Student: What is the target, and where does the binder sit?

Tutor: It is a glutaredoxin, a small redox protein, from Eubacteriales. The site spans a helix, a nearby loop and adjoining strands. All structures and binding effects here are computed, not measured.

Student: The target sequence is: MKSFKMFYMKGCPYCRTALRVLDELKETQEKYSSVEIELIEENEQPEIAGQYDYYHVPTVYVDERKVFETQPGDSEKVIRENLIRAFDLALD

The starting binder, a nanobody numbered sequentially along its chain, is: QVQLQESGGGLVQAGGSLRLSCAASEHIIGLELLGWFRQAPGKEREFVAAITVSGGTTYYADSVKGRFTISRDNAKRTQYLQMSSLKPEDTAVYYCAADYDDINYRDGDSYEYWGQGTQVTVSS

Here is the predicted structure of the unmutated complex.
Amino acid sequence: MKSFKMFYMKGCPYCRTALRVLDELKETQEKYSSVEIELIEENEQPEIAGQYDYYHVPTVYVDERKVFETQPGDSEKVIRENLIRAFDLALD
Amino acid sequence: QVQLQESGGGLVQAGGSLRLSCAASEHIIGLELLGWFRQAPGKEREFVAAITVSGGTTYYADSVKGRFTISRDNAKRTQYLQMSSLKPEDTAVYYCAADYDDINYRDGDSYEYWGQGTQVTVSS
Repeated sequence: MKSFKMFYMKGCPYCRTALRVLDELKETQEKYSSVEIELIEENEQPEIAGQYDYYHVPTVYVDERKVFETQPGDSEKVIRENLIRAFDLALD
Repeated sequence: QVQLQESGGGLVQAGGSLRLSCAASEHIIGLELLGWFRQAPGKEREFVAAITVSGGTTYYADSVKGRFTISRDNAKRTQYLQMSSLKPEDTAVYYCAADYDDINYRDGDSYEYWGQGTQVTVSS
């Protein structure tokens, strides 16, 4: 099982969407239920967040490799599709 | 789906006490804020109280401060609203709610998850 790490920030609309989609995917997709998600709020844990090279949140790393970094304008569909891909990579 | 379910509502005399409970059906990833709102007939829904998961910080509407206490039990995925010194103007349907951060804790439209509500009626 590869690590699944998501960097996020309180008050970020994209982050709220991602958190809800993570809950939905783990509840509706049996294969994802066992994936352990490490959440890092970048302002509460700046020492950890500072070790990673990203600009926008949410950003997902699987096995320490960036697999998704949200861009301004990304829809819920884009976020969901990338979170699915990240889950699939974590299970690979 | 995550569902919130309130319990503990009912009829109570003015000056009395009542304890509301709210349980979540499942774990919510990144849950940070647990809140209570109420809506009296003909009025808009209003904020009552909230508590953060990570720090236990509490927030109260001025109208209930000193009379109501919010608390939580993480092991049971349950939050509580202890209501004391109840007044007829506290009569309302009480809703529990949950969200991912406390940035807009007074704004009901910011909360992601809601219960169906429980009636509290305070008689004189």

The first step changes binder isoleucine 29 in CDR1 and isoleucine 103 in CDR3 to leucine. Ile29 packs against target Leu22, Asp23, Lys26 and Leu39, and Ile103 against Lys10. What is your estimate for binding?

Tutor: Weaker, by this estimate, so the start remains the parent sequence. Leu29 gains Ile37 but stops packing against Asp23 and Lys26, and binder Tyr113 loses its hydrogen bond to Asp23. Leu103 still meets Lys10. Isoleucine's branching may fit better at 29.

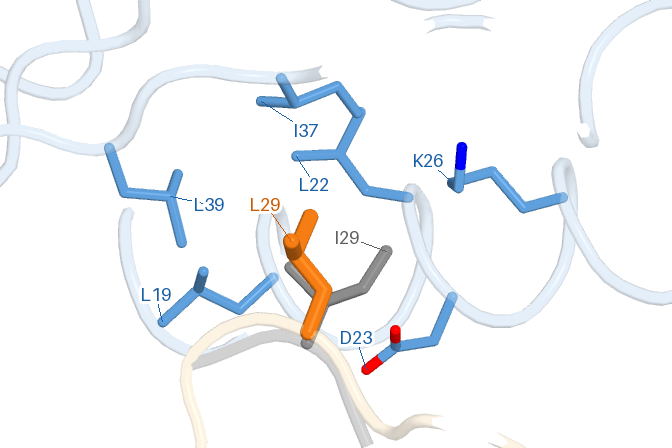
Isoleucine 29 (old side chain, gray) to leucine (new, orange), near target Leu22, Asp23, Lys26 and Leu39 (blue). These views use one predicted model apiece and draw its polar contacts as dashes; a bond that most other predictions lack is treated as absent in the text.

Student: Next come glycine 30 to histidine and tyrosine 100 to phenylalanine. Gly30 grazes target Leu19 and Leu39; Tyr100 lies against Leu19 and Arg20 and hydrogen-bonds to Asp23. What do you expect?

Tutor: Probably stronger binding, so both are kept. His30 hydrogen-bonds to Tyr8 and rests on Leu39. Phe100 gives up the Asp23 bond but adds packing against Arg16, and binder His27 now meets the helix. Extra buried surface could explain the gain.

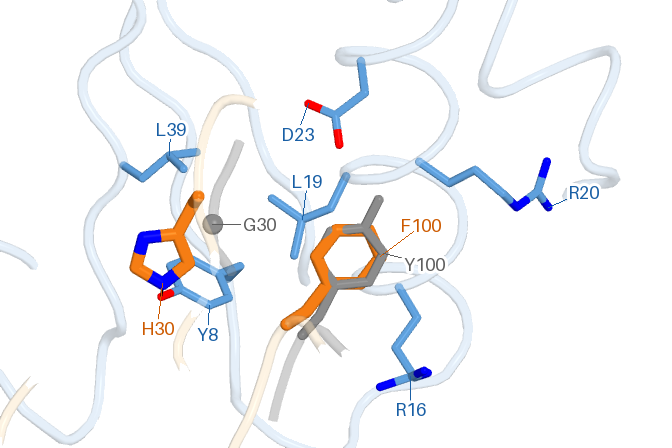
Tyrosine 100 to phenylalanine and glycine 30 to histidine, near target Tyr8, Arg16, Leu19 and Leu39.

Student: Now aspartate 101 to tryptophan, isoleucine 103 to leucine and serine 110 to aspartate. Asp101 touches target Lys10, hydrogen-bonds to Gly11's backbone and salt-bridges Arg16. Ile103 meets Lys10, and Ser110's backbone bonds to Arg16. True or false: binding falls below the parent sequence's.

Tutor: False; it is predicted to improve, and all three stay. Trp101 spreads across Tyr8, Lys10, Gly11, Cys15, Arg16 and Leu19, while Leu103 and Asp110 hardly reach the target. The broad ring plausibly outweighs the lost polar bonds, though it isn't tested alone.

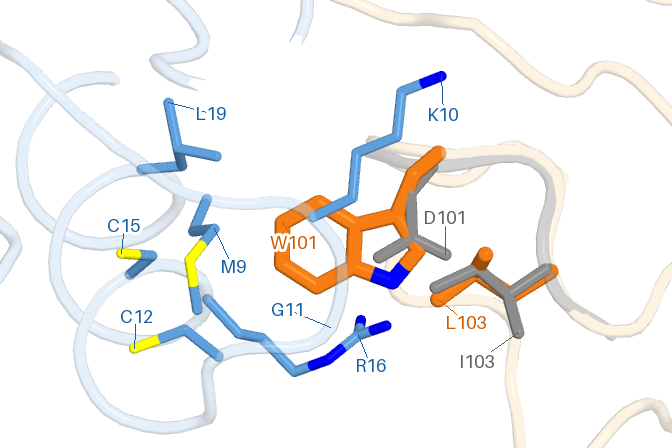
Aspartate 101 to tryptophan and isoleucine 103 to leucine, near target Lys10, Gly11, Cys15 and Arg16.

Student: Take isoleucine 29 to leucine and tryptophan 101 to aspartate. Ile29 now contacts target Leu22, Lys26, Ile37 and Leu39, and Trp101 covers that broad patch. Does the grip tighten or loosen?

Tutor: The predicted grip loosens, so neither is kept. Asp101 regains its polar bonds but covers much less, and Leu29 loses Lys26 and Leu39. Both probably sacrifice useful packing.

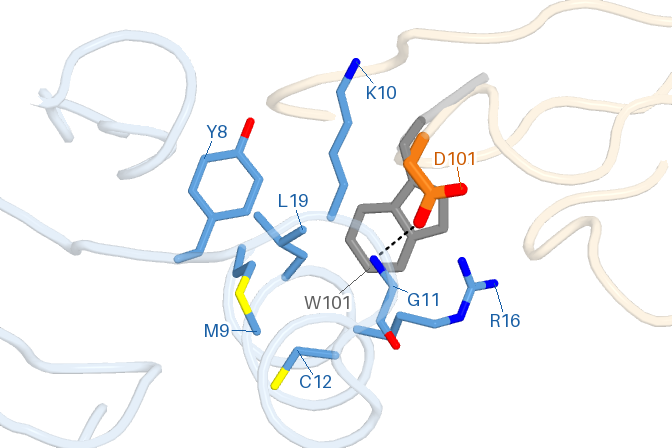
Tryptophan 101 to aspartate, near target Lys10, Gly11 and Arg16.

Student: What is your estimate for histidine 30 to methionine with tryptophan 101 to tyrosine? His30 now rests only on target Leu39, and Trp101 spans Tyr8 to Leu19.

Tutor: Estimated binding is about the same, so the parent sequence stands. Met30 reaches Tyr8, Leu19 and Leu39. Tyr101 keeps most of tryptophan's contacts and hydrogen-bonds to the backbones of Cys12 and Arg16. Another aromatic ring seems able to serve here.

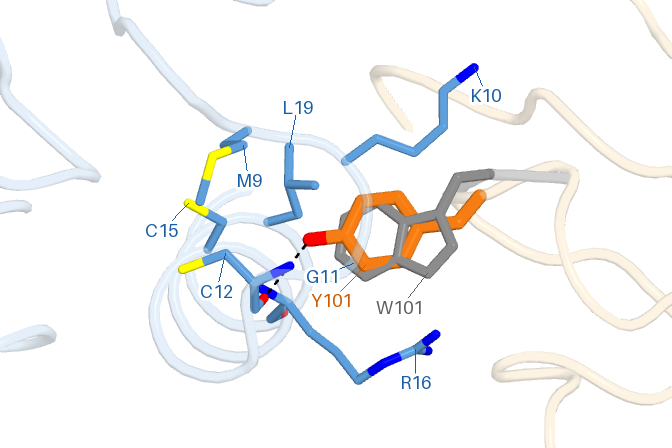
Tryptophan 101 to tyrosine, near target Lys10, Cys12, Arg16 and Leu19.

Student: What would you expect from isoleucine 29 to lysine with tryptophan 101 to phenylalanine? Ile29 sits among the target's leucines, and Trp101 between loop and helix.

Tutor: Probably far weaker binding; both are dropped. No reliable pose emerges, so the new contacts are unknown. I suspect the charge placed beside Leu22, Leu39 and positive Lys26, but the smaller ring may contribute.

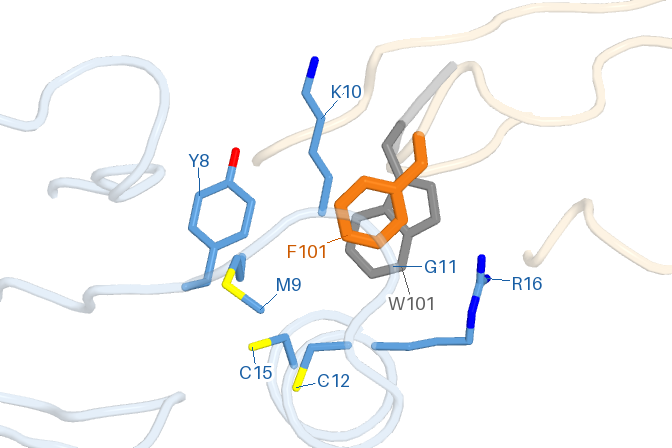
Tryptophan 101 to phenylalanine, overlaid on the parent sequence's pose near target Tyr8, Lys10 and Arg16.

Student: Consider isoleucine 29 to asparagine and aspartate 110 to isoleucine. Ile29 fills that hydrophobic patch, while Asp110 only brushes target Arg16. True or false: the binder holds less well.

Tutor: True, far less well in the prediction, and neither stays. Its placement is uncertain. A polar amide probably suits the hydrophobic patch poorly, though Ile110 cannot be cleared.

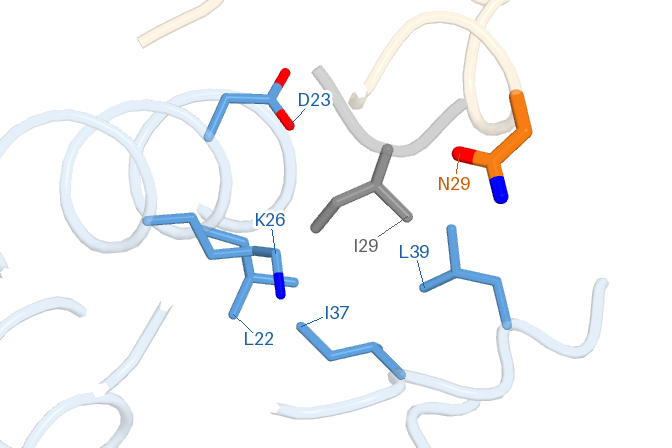
Isoleucine 29 to asparagine, overlaid on the parent sequence's pose near target Leu22, Ile37 and Leu39.

Student: How does the grip respond to glycine 55 to aspartate, in CDR2, and aspartate 110 to alanine? Gly55 has no lasting target contact, and Asp110 skims Arg16.

Tutor: The modelled grip strengthens, giving a new parent sequence. Ala110's backbone hydrogen-bonds to Arg16, as serine's did, so a small side chain may let the loop settle closer. Asp55 makes no steady contact, leaving any contribution unexplained.

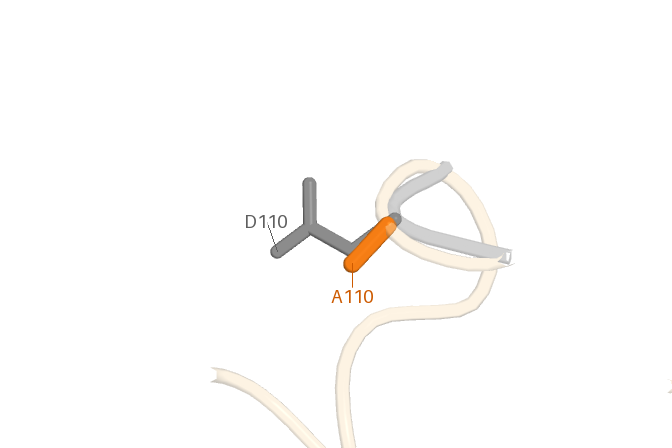
Aspartate 110 to alanine, with no target residue near enough to draw.

Student: Now phenylalanine 100 to tyrosine, tryptophan 101 to aspartate and alanine 110 to glutamate. Phe100 lies on target Arg16, Leu19 and Arg20; Trp101 and Ala110 also meet Arg16. Your estimate?

Tutor: Far weaker binding, by this estimate; none is kept. Tyr100 bonds to Asp23 but leaves Arg16, Asp101 meets only Lys10 and Gly11, and Glu110 loses the backbone bond. Binder Asp102 gains a salt bridge to Lys10, apparently too little to compensate.

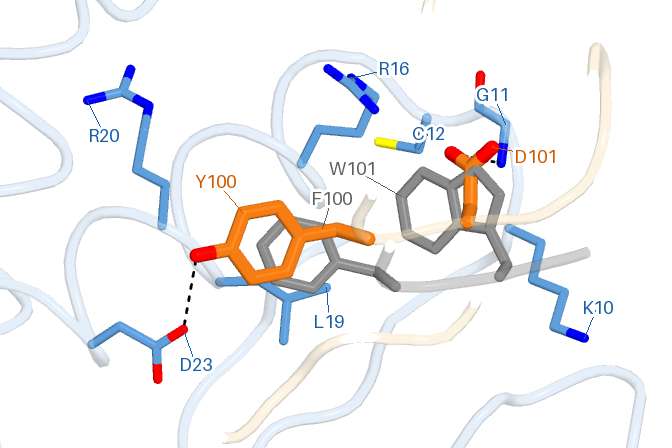
Tryptophan 101 to aspartate and phenylalanine 100 to tyrosine, near target Lys10, Arg16, Leu19 and Asp23.

Student: What do you expect of isoleucine 29 to aspartate with tyrosine 113 to isoleucine? Ile29 packs against target Leu22, Lys26 and Leu39; both residues hydrogen-bond to Asp23, Ile29 through its backbone.

Tutor: Probably a large loss of binding, so both are discarded. The complex cannot be modelled with confidence. Asp29 would put negative charge near the leucines and Asp23, and Ile113 has no hydroxyl to offer.

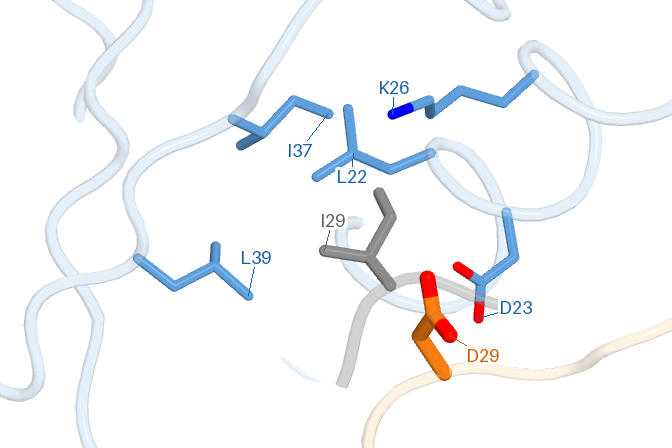
Isoleucine 29 to aspartate, near target Leu22, Asp23, Lys26 and Leu39.

Student: Take aspartate 99 to isoleucine and phenylalanine 100 to lysine. Asp99 salt-bridges target Arg16, and Phe100 covers Leu19 and both arginines. True or false: binding suffers.

Tutor: True; predicted binding drops sharply, with no dependable pose, and neither stays. Removing an acid and adding a positive charge beside two arginines likely upsets the charge balance.

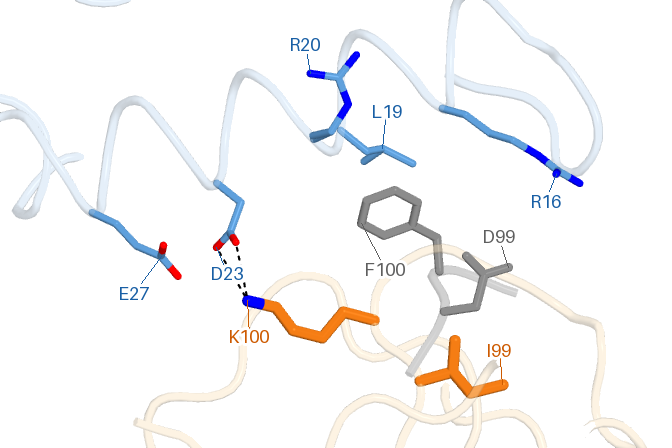
Phenylalanine 100 to lysine and aspartate 99 to isoleucine, near target Arg16, Leu19 and Arg20.

Student: What happens to the grip with histidine 27 to aspartate and phenylalanine 100 to glutamine? His27 leans on target Lys26 and Glu27, and Phe100 on Arg16, Leu19 and Arg20.

Tutor: The computed grip weakens greatly, so the parent sequence stands. The pose is unresolved. Asp27 might repel Glu27, and glutamine lacks a flat hydrophobic face for Leu19.

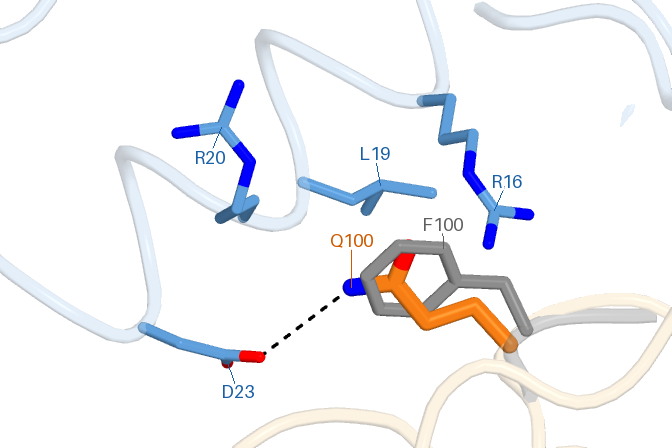
Phenylalanine 100 to glutamine, near target Arg16, Leu19 and Arg20.

Student: What is your estimate for glutamate 112 to glutamine with tyrosine 113 to leucine? Glu112 salt-bridges target Arg16 and Arg20, and Tyr113 bonds to Asp23.

Tutor: Estimated binding is far weaker; neither is retained. No trustworthy pose appears, but these side chains cannot supply the salt bridges or the hydroxyl's bond, and either loss could matter.

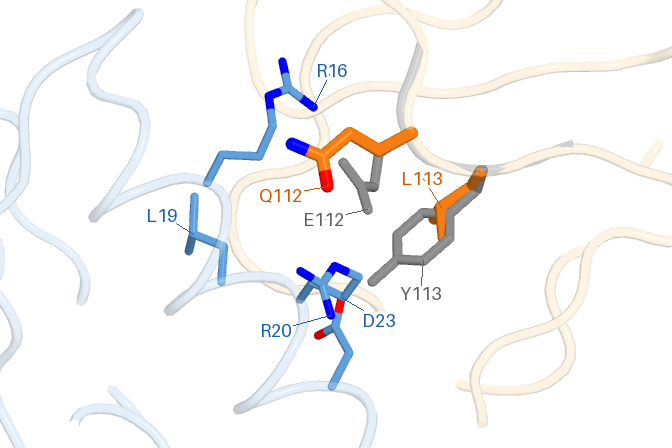
Glutamate 112 to glutamine and tyrosine 113 to leucine, overlaid on the parent sequence's pose near target Arg16, Arg20 and Asp23.

Student: And isoleucine 28 to lysine with phenylalanine 100 to glutamine? Ile28 touches target Asp23, and Phe100 covers Leu19. What would you expect?

Tutor: Probably much weaker binding, so both go. The binder has no clear placement. Gln100 now features in two large losses, which points toward the missing ring, although each has a second replacement.

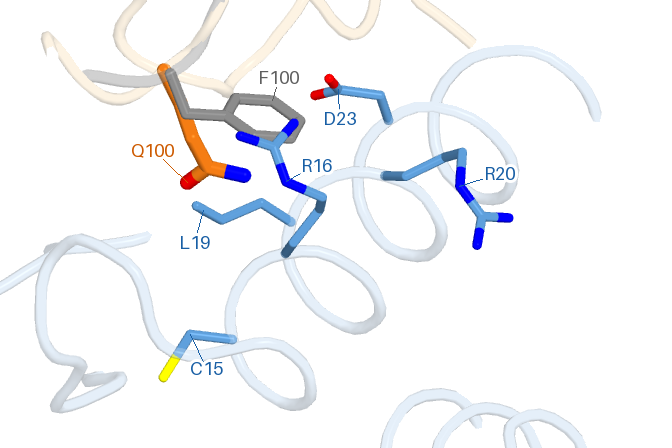
Phenylalanine 100 to glutamine, overlaid on the parent sequence's pose near target Arg16, Leu19 and Arg20.

Student: Now just phenylalanine 100 to tyrosine and tryptophan 101 to aspartate. Both current rings touch target Arg16 and Leu19. True or false: binding declines.

Tutor: True, steeply in the prediction, and neither is kept. Tyr100 bonds to Asp23 and Asp101 to Gly11, while binder Glu32 and Asp102 salt-bridge Lys10. These bonds seemingly cannot replace the aromatic packing, and the loss occurs even without Glu110.

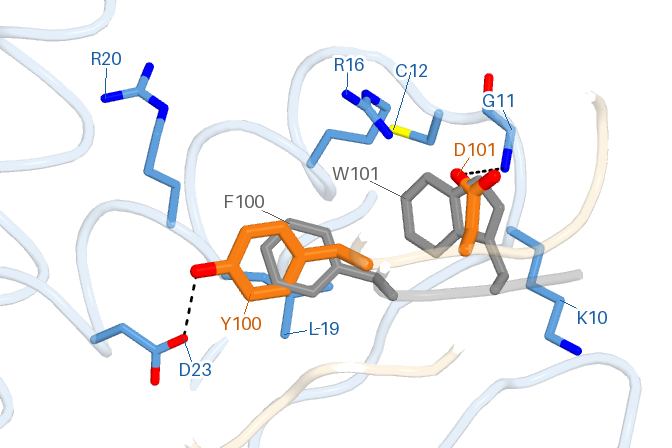
Tryptophan 101 to aspartate and phenylalanine 100 to tyrosine, near target Lys10, Gly11, Leu19 and Asp23.

Student: How does the grip fare with alanine 110 to tyrosine and tyrosine 113 to arginine? Ala110's backbone bonds to target Arg16, and Tyr113 to Asp23.

Tutor: It is predicted to weaken greatly, so neither stays. With no convincing pose, I can only infer that Tyr110 crowds the loop or that target Arg20 repels Arg113.

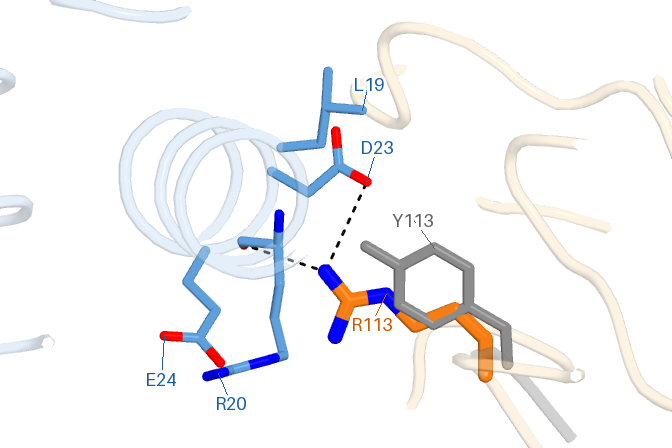
Tyrosine 113 to arginine, near target Arg20, Asp23 and Glu24.

Student: Which design is best overall?

Tutor: The one from the eighth step, carrying His30, Asp55, Phe100, Trp101, Leu103 and Ala110. It has a confidently modelled interface and is predicted to bind far better than the start: QVQLQESGGGLVQAGGSLRLSCAASEHIIHLELLGWFRQAPGKEREFVAAITVSDGTTYYADSVKGRFTISRDNAKRTQYLQMSSLKPEDTAVYYCAADFWDLNYRDGDAYEYWGQGTQVTVSS

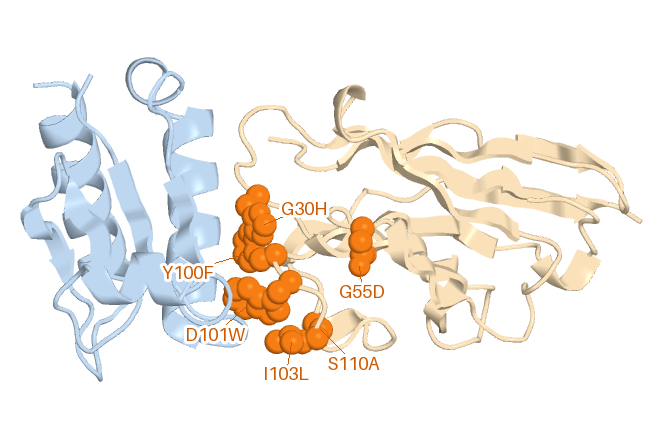
The whole final complex, with the target pale blue, the binder pale orange and changed side chains as orange spheres.

Student: What does this target want from a binder?

Tutor: The predictions favor three packing anchors on the binder: isoleucine at 29 against target Leu22 and Leu39, phenylalanine at 100 over Leu19 and the arginines, and tryptophan, or perhaps tyrosine, at 101 between loop and helix. Around them, they favor acids at 99 and 112 for Arg16 and Arg20, tyrosine at 113 for Asp23, a small residue at 110, and histidine or possibly methionine at 30. They disfavor charged or amide side chains at 29 and 100, and trading the ring at 101 for an acid. Because replacements come in groups, each position's share remains an inference.